# Reading a minibinder's interface with a bacterial methyltransferase

Our target is a bacterial SAM-dependent methyltransferase: MVELAEIEPEHRALEPSAGTGNLLKAIGPSPDKVAVEINPGLVELLARAGFSGLHIHQGDFLECNGEIGAFDRIVMNPPFSKGVDIKHIRHALDHLRPGGVLVALCANGSRQRNALQPLADLWEDLPPGSFKEAGTGVNVALLVIRH

Our starting binder is a 92-residue helical miniprotein: SVDDALRLLANLRDAVREGSAKTAQQIRKLAFSAQDATMEYAPEDFNASFGKLVAAIVAARPSERRKHLPSLDRHYELFLVQREYYLRHHGQ

Predicted structure:
């Protein structure tokens, strides 16, 4: 997943719903990074984890309208329920610099295929269980959007 | 409502007809809003073809947006028919 973003040390990277920081760990120490997280307990957890080059923005990513700037690379595993993944991915496009790359997981339903697949330069249907953190029986897709 | 969806679809059509007047971000907002609103009322084949049209519109250079007007006008006309069908069968 993170490898598809082709992150370089000079890039500025965003993780819009950081949670416990699993994607931040995979991004590694080199790029400057911003994480967005709404839960204050998870913000404290991320702050104590000691990620290099990390700025933590506490808030709802969908309410960010420029406060966090723009990014060369966005890597995201948004919440999947009720089309929230579509909203997050679309919103992330507004934070992507020209020539930037977005890599995301989303649900693999008809709503996502109709709204997101036509936007993607790469779309991969993931087999069940191929992404351990996705949970039971959820159909997941991996997408890449090049701006 | 189905009438709000029609209005949003018309707003997108008008913005595309204006060519370069809107920024890329403004076009994305209009296109995605129209897509979300129409998806609730339209059949799957409409949603699939409109999704491809939305992607083409948001990817287009401003000078090339108007190339999508014939397809957008067709989708507007198809949605008018779908709206009439919906109102007769759902009272909305």
């Amino acid at each position: 997943m993170v490898e598809l973003a082709e992150i370089e040390p000079e890039h500025r990277a965003l993780e819009p719903s950081a949670g416990t920081g699993n994607l931040l760990k995979a991004i590694g120490p080199s790029p400057d990074k911003v994480a967005v997280e709404i839960n204050p307990g998870l913000v404290e957890l991320l702050a104590r984890a000691g990620f290099s080059g990390l700025h933590i923005h506490q808030g709802d990513f969908l309410e960010c309208n420029g406060e966090i700037g723009a990014f060369d690379r966005i890597v995201m595993n948004p919440p999947f329920s009720k089309g929230v993944d579509i909203k997050h991915i679309r919103h992330a496009l507004d934070h992507l610099r020209p020539g930037g790359v977005l890599v995301a997981l989303c649900a693999n339903g008809s709503r996502q295929r109709n709204a997101l697949q036509p936007l993607a330069d790469l779309w991969e249907d993931l087999p069940p269980g191929s992404f351990k953190e996705a949970g039971t029986g959820v159909n997941v897709a991996l997408l890449v959007i090049r701006h | 409502s189905v009438d709000d969806a029609l209005r949003l679809l018309a707003n997108l059509r008008d913005a595309v007809r204006e060519g370069s007047a809107k920024t890329a971000q403004q076009i994305r907002k209009l296109a995605f809003s129209a897509q979300d609103a129409t998806m609730e009322y339209a059949p799957e084949d409409f949603n699939a073809s409109f999704g491809k049209l939305v992607a083409a519109i948001v990817a287009a250079r401003p000078s090339e947006r108007r190339k999508h007007l014939p397809s957008l006008d067709r989708h507007y006309e198809l949605f008018l028919v779908q709206r009439e069908y919906y109102l007769r069968h759902h009272g909305q």

The site is a mostly helical patch of the target, with charged Arg90, Asp94 and Arg111, polar Asn114, and nonpolar Ala115, Pro118 and Leu119. The binder meets it with its second and third helices. Every structure and binding effect we will discuss is computed, and none is measured in a laboratory.

Each variant is built on the best design so far, the incumbent, and compared with it.

## 1. Gln25 to Lys

We begin in the binder's second helix with Gln25 to Lys, and computed binding goes down. Glutamine rests against the target's Asp94, and so does lysine. You might expect a salt bridge, but none appears, and the contacts leave the loss unexplained. We keep the starting design.

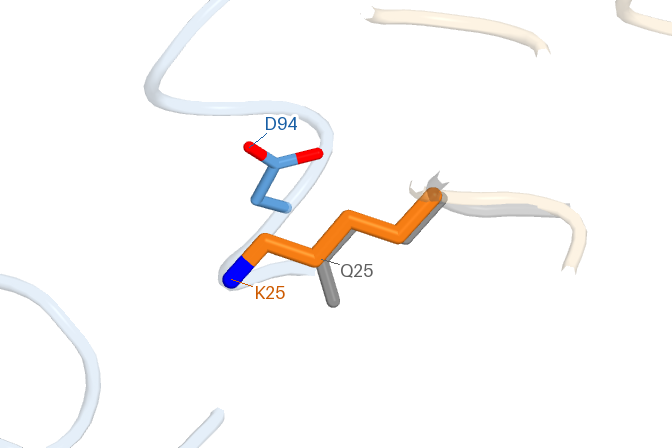
Gln25 to Lys beside Asp94, with the old side chain gray, the new one orange and the target blue. Here and below, any dashes link polar atoms that lie close in one sampled model; only those that persist from model to model count as bonds in the text.

## 2. Glu40 to Asp

Changing binder Glu40 to Asp is predicted to strengthen binding. The glutamate, late in the second helix, has no steady partner, while the aspartate forms a salt bridge with the target's Arg111. The charge is the same, so presumably the shorter side chain positions it better. This variant becomes the incumbent.

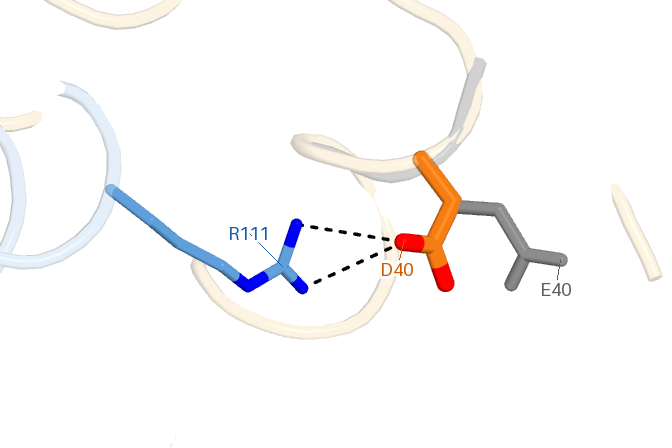
Glu40 to Asp, with target Arg111.

## 3. Gln25 to Lys and Leu78 to Gln

Pair Gln25 to Lys with Leu78 to Gln, and computed binding goes down sharply. Binder residue 25 still lies against the target's Asp94, and residue 78, in the fourth helix, has no stable target contact in either form. The drop exceeds that with lysine alone, so losing leucine may disturb the binder's own packing. We keep neither.

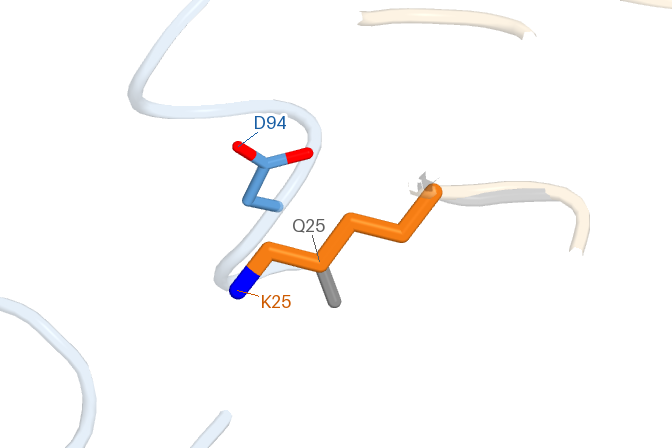
Gln25 to Lys, with target Asp94.

## 4. Phe32 to Gln and Gln35 to Ile

With Phe32 to Gln and Gln35 to Ile, the predicted effect is strongly negative. In the incumbent's second helix, Phe32 packs against the target's Arg90 and Leu119. Gln35 hydrogen-bonds to Arg90 and the backbone of Asn114, and touches Ala115. The variant gives up both an aromatic ring and those bonding groups, and has no reliable binding pose. We cannot divide the blame here, and the incumbent stands.

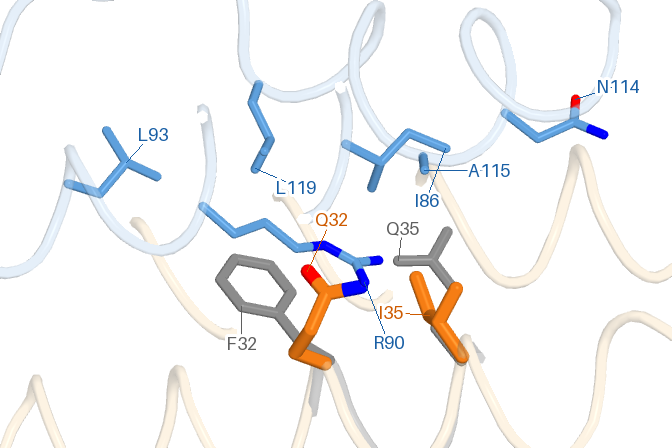
Phe32 to Gln and Gln35 to Ile, laid onto the earlier pose near target Arg90, Asn114, Ala115 and Leu119.

## 5. Arg13 to Met

Arg13 to Met leaves computed binding essentially unchanged. This position is in the binder's first helix, and neither side chain engages the target steadily, which may be why its charge is dispensable. We stay with arginine.

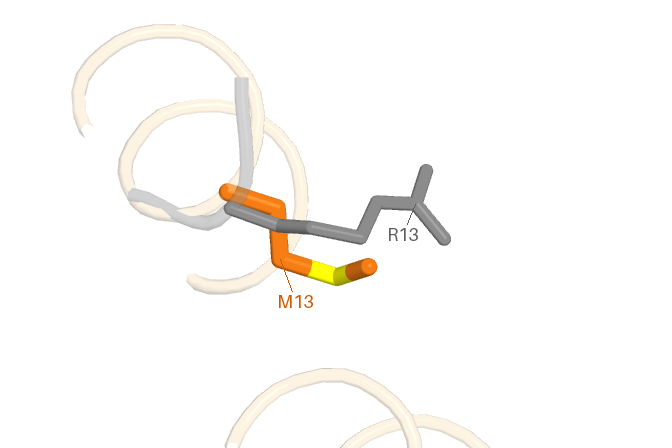
Arg13 to Met, with no target residue near enough to draw.

## 6. Gln35 to Glu and Asp36 to Gly

The variant carrying Gln35 to Glu and Asp36 to Gly is predicted to bind far more weakly. Both original binder residues engage the target's Arg90, Gln35 by a hydrogen bond and Asp36 by a salt bridge. Afterwards, no pose can be assigned with confidence. Glutamate lacks glutamine's hydrogen-bond donor, while glycine removes a charge and tends to loosen a helix. Either could matter, and we drop both.

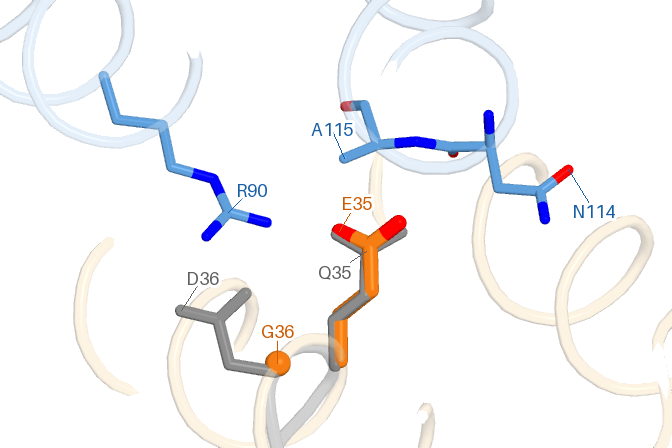
Gln35 to Glu and Asp36 to Gly, overlaid on the earlier pose with target Arg90, Asn114 and Ala115.

## 7. Asp36 to Ser and Lys52 to Met

Now take Asp36 to Ser with Lys52 to Met: computed binding goes down steeply. The binder's Asp36 pairs with target Arg90, and Lys52, in the third helix, leans on target Pro118. The variant's placement becomes uncertain. Serine cannot supply the salt bridge, a plausible cause, though methionine may contribute too. The incumbent stays.

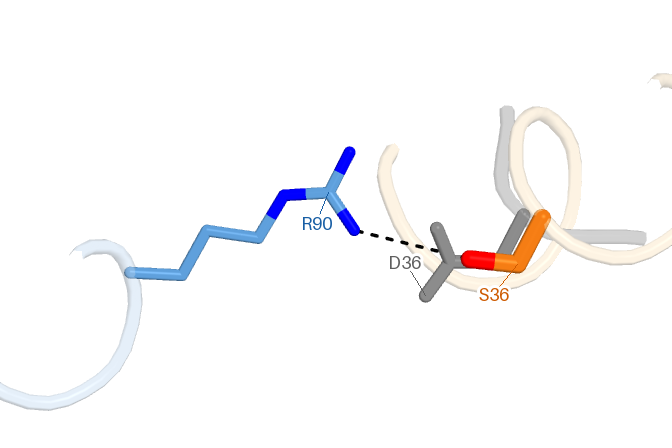
Asp36 to Ser, with target Arg90.

## 8. Arg28 to Lys and Ala55 to Gln

Arg28 to Lys together with Ala55 to Gln is far inferior by the score. In the incumbent, Arg28 on the second helix forms a salt bridge with the target's Asp94, and Ala55 on the third fits against Pro118 and Leu119. The variant finds no dependable pose. Lysine keeps the charge but changes its geometry, and glutamine may crowd a nonpolar spot. Neither is adopted.

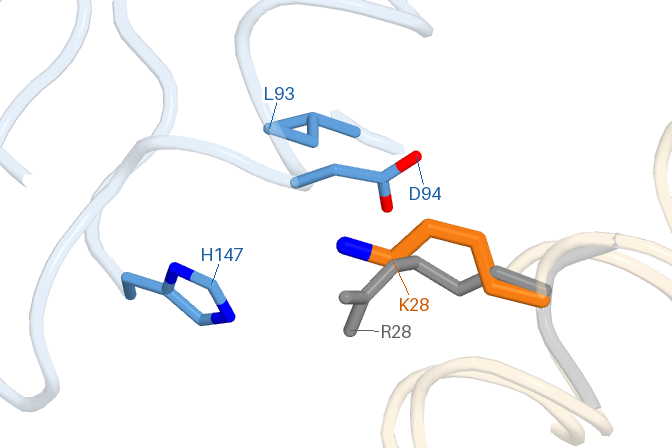
Arg28 to Lys, superimposed on the earlier pose near target Leu93, Asp94 and His147.

## 9. Gln35 to Leu and Ala48 to Gln

For Gln35 to Leu with Ala48 to Gln, the predicted effect is about neutral. Leucine keeps the contact with target Ala115 but loses the hydrogen bonds to Arg90 and Asn114. Binder residue 48, in the third helix, only grazes Asn114 either way.

Elsewhere, the binder's Asp36 gains a backbone hydrogen bond with target Arg111, while its Gln25 loses contact with Asp94 and its Ala55 with Leu119. Gains and losses may cancel, so Gln35's hydrogen bonds appear replaceable in this setting. The incumbent remains.

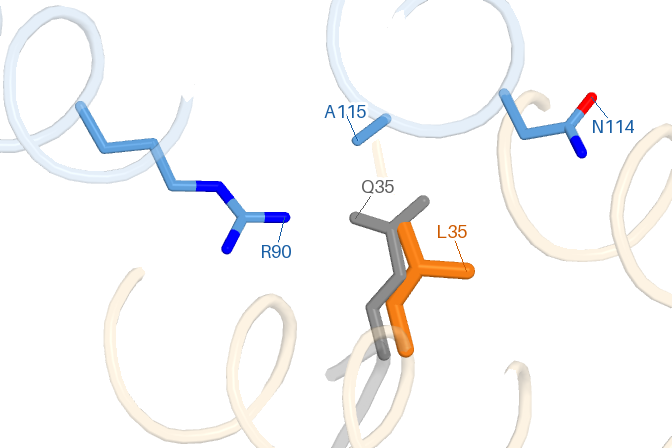
Gln35 to Leu among target Arg90, Asn114 and Ala115.

## 10. Glu18 to Asn

With Glu18 to Asn, computed binding holds roughly level. Neither residue at this position in the binder's first helix makes lasting contact with the target, so removing the charge costs no visible interaction. We retain glutamate.

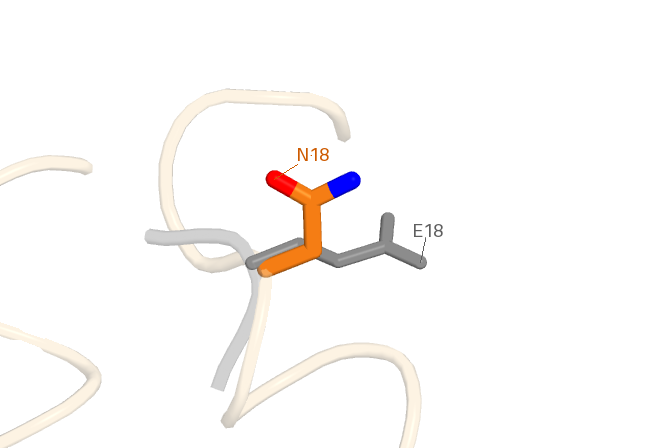
Glu18 to Asn, with no target residue within drawing range.

## 11. Asp40 to Gln

Asp40 to Gln is predicted to weaken binding. The salt bridge to the target's Arg111 disappears, and new packing between binder Arg28 and target Leu93 evidently does not compensate. Recall that glutamate also lacked a steady contact here. Together, these variants suggest that the position wants a side chain both short and acidic. Asp40 stays.

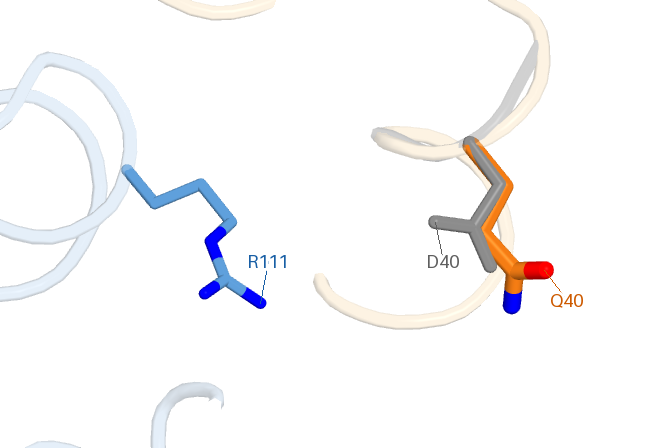
Asp40 to Gln, with target Arg111.

## 12. Phe32 to Val

When we change Phe32 to Val, the predicted effect is strongly negative. The binder's ring lies against target Arg90 and Leu119, and with valine there is no trustworthy pose. Valine is hydrophobic too, but probably too small to span those residues, and it is less comfortable in a helix. So losing the ring alone can undo the modelled complex, which may also explain variant 4. We keep phenylalanine.

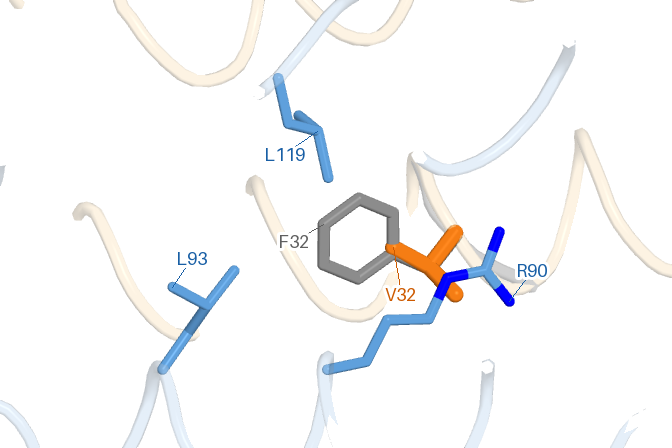
Phe32 to Val, laid onto the earlier pose with target Arg90, Leu93 and Leu119.

## 13. Ala55 to Glu

Ala55 to Glu is predicted to weaken binding greatly. The binder's alanine tucks its methyl group against target Pro118 and Leu119, whereas the glutamate variant cannot be placed confidently. A larger, charged group probably fits this nonpolar surface badly. Glutamine in variant 8 is consistent with a size limit, although it came with another substitution. Alanine stays.

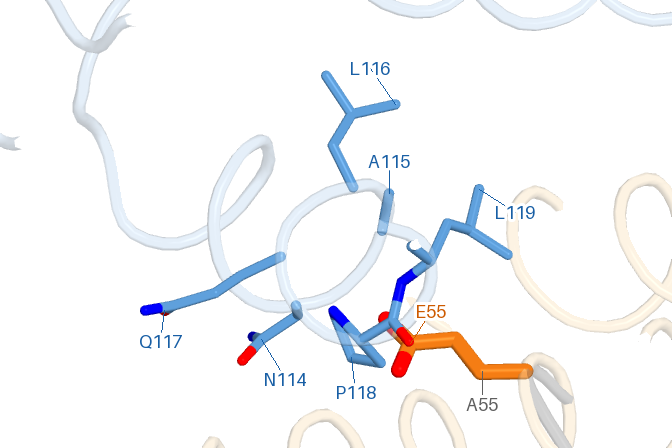
Ala55 to Glu, overlaid on the earlier pose beside the target stretch from Asn114 to Leu119.

## 14. Pro43 to Lys and Val58 to Ile

With Pro43 to Lys and Val58 to Ile, the binder is predicted to bind more tightly. Residue 43, in the loop between its second and third helices, has no steady target contact before or after. Residue 58, in the third helix, only brushes target Leu119 in both forms, and binder Ala55 actually loses its contact with Leu119.

These contacts do not explain the gain. The loop or the binder's internal packing may settle better, but we cannot credit either substitution alone. Both enter the new incumbent.

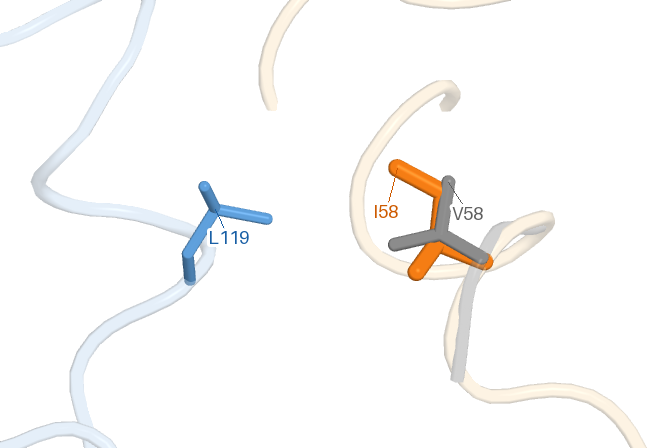
Val58 to Ile, with target Leu119.

## 15. Gln25 to Lys and Arg61 to Pro

Combining Gln25 to Lys with Arg61 to Pro makes computed binding go down. Lysine, like glutamine, touches the target's Asp94 without a salt bridge. Binder residue 61, in the loop after the third helix, has no steady partner on the target either way. The result resembles lysine alone, so proline's share is unclear. We keep the incumbent.

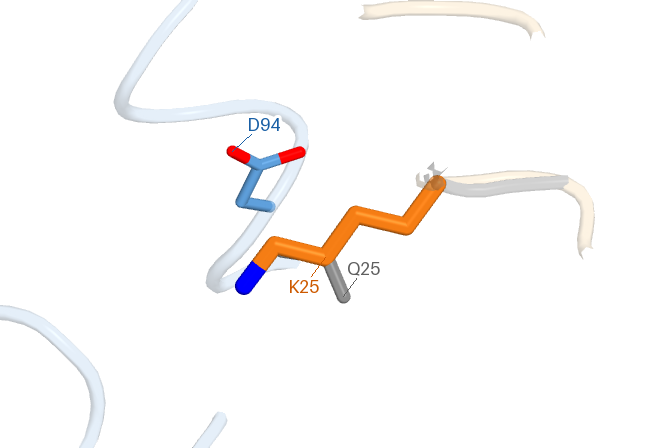
Gln25 to Lys, next to target Asp94.

## 16. Arg61 to Pro and Glu84 to Arg

The variant with Arg61 to Pro and Glu84 to Arg is inferior by the score. Neither binder position holds a target contact before or after, so the interface offers no explanation. Proline restricts the loop, and arginine reverses a charge on the fourth helix; either might act indirectly. Both are set aside.

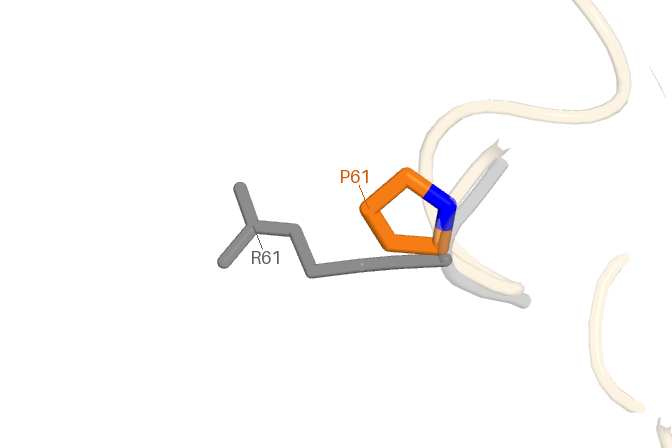
Arg61 to Pro, with no target residue close enough to show.

## 17. Arg7 to Ala and Gln25 to Lys

For Arg7 to Ala with Gln25 to Lys, the predicted effect is negative. Residue 7, in the binder's first helix, makes no stable target contact in either form. At position 25, glutamine's packing against target Asp94 fades to a glancing touch with lysine. This agrees with the earlier lysine variants, although alanine's effect is not isolated. The incumbent holds.

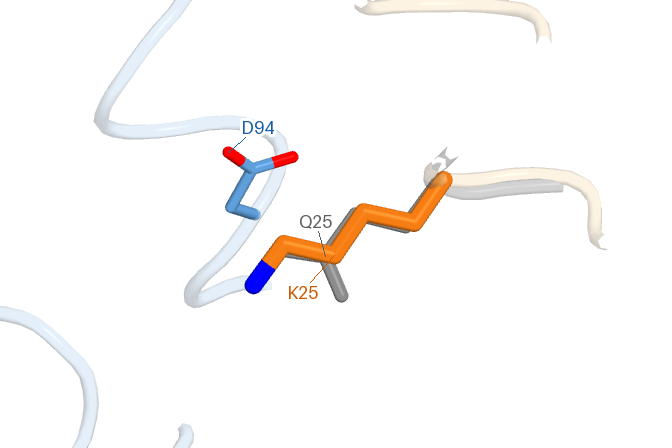
Gln25 to Lys, shown with target Asp94.

## 18. Asp36 to Ile and Glu44 to Arg

Asp36 to Ile with Glu44 to Arg is predicted to bind much more weakly. The incumbent's Asp36 forms a salt bridge with target Arg90 and a backbone hydrogen bond with Arg111. Its Glu44, in the third helix, hydrogen-bonds to Asn114. The variant has no convincing pose. Removing both acids and adding a positive charge probably suits this arginine-bearing surface poorly, and we keep neither substitution.

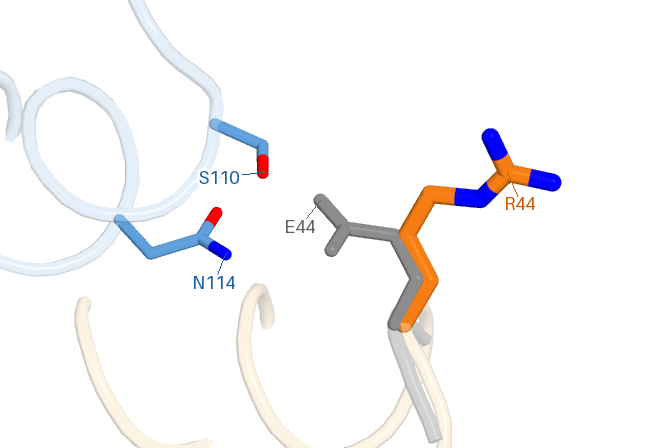
Glu44 to Arg, superimposed on the earlier pose with target Ser110 and Asn114.

## What this target wants

The best design is variant 14, carrying Glu40 to Asp, Pro43 to Lys and Val58 to Ile. It is predicted to bind far more tightly than the starting design, with a confidently modelled interface.

Its sequence is: SVDDALRLLANLRDAVREGSAKTAQQIRKLAFSAQDATMDYAKEDFNASFGKLVAAIIAARPSERRKHLPSLDRHYELFLVQREYYLRHHGQ

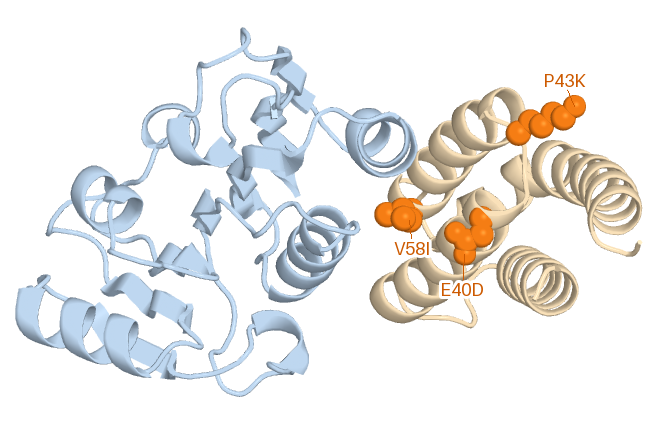
The whole final complex, with the target pale blue, the binder pale orange and side chains that differ from the start as orange spheres.

The predictions favor a large aromatic side chain at binder position 32, against the target's Arg90 and Leu119, and a small nonpolar one at 55, against Pro118. They favor aspartate at 40 for the target's Arg111, which binder Met39 also packs against. Aspartate at 36, facing Arg90, looks important too: every variant replacing it loses its pose, though each carries a second substitution.

Around these, the modelled interface uses the binder's Arg28 and Gln25 at target Asp94, and its Gln35 and Glu44 for hydrogen bonds to Asn114. Of these, only Gln25 is tested alone, and position 35 tolerates leucine alongside glutamine at 48. Lys43 and Ile58 are favored as a pair.

The predictions argue against shrinking Phe32, putting a bulky polar group at 55, or stripping away the acids that face the target's arginines. They also disfavor lysine at 25, a reminder that an opposite charge nearby does not guarantee a salt bridge.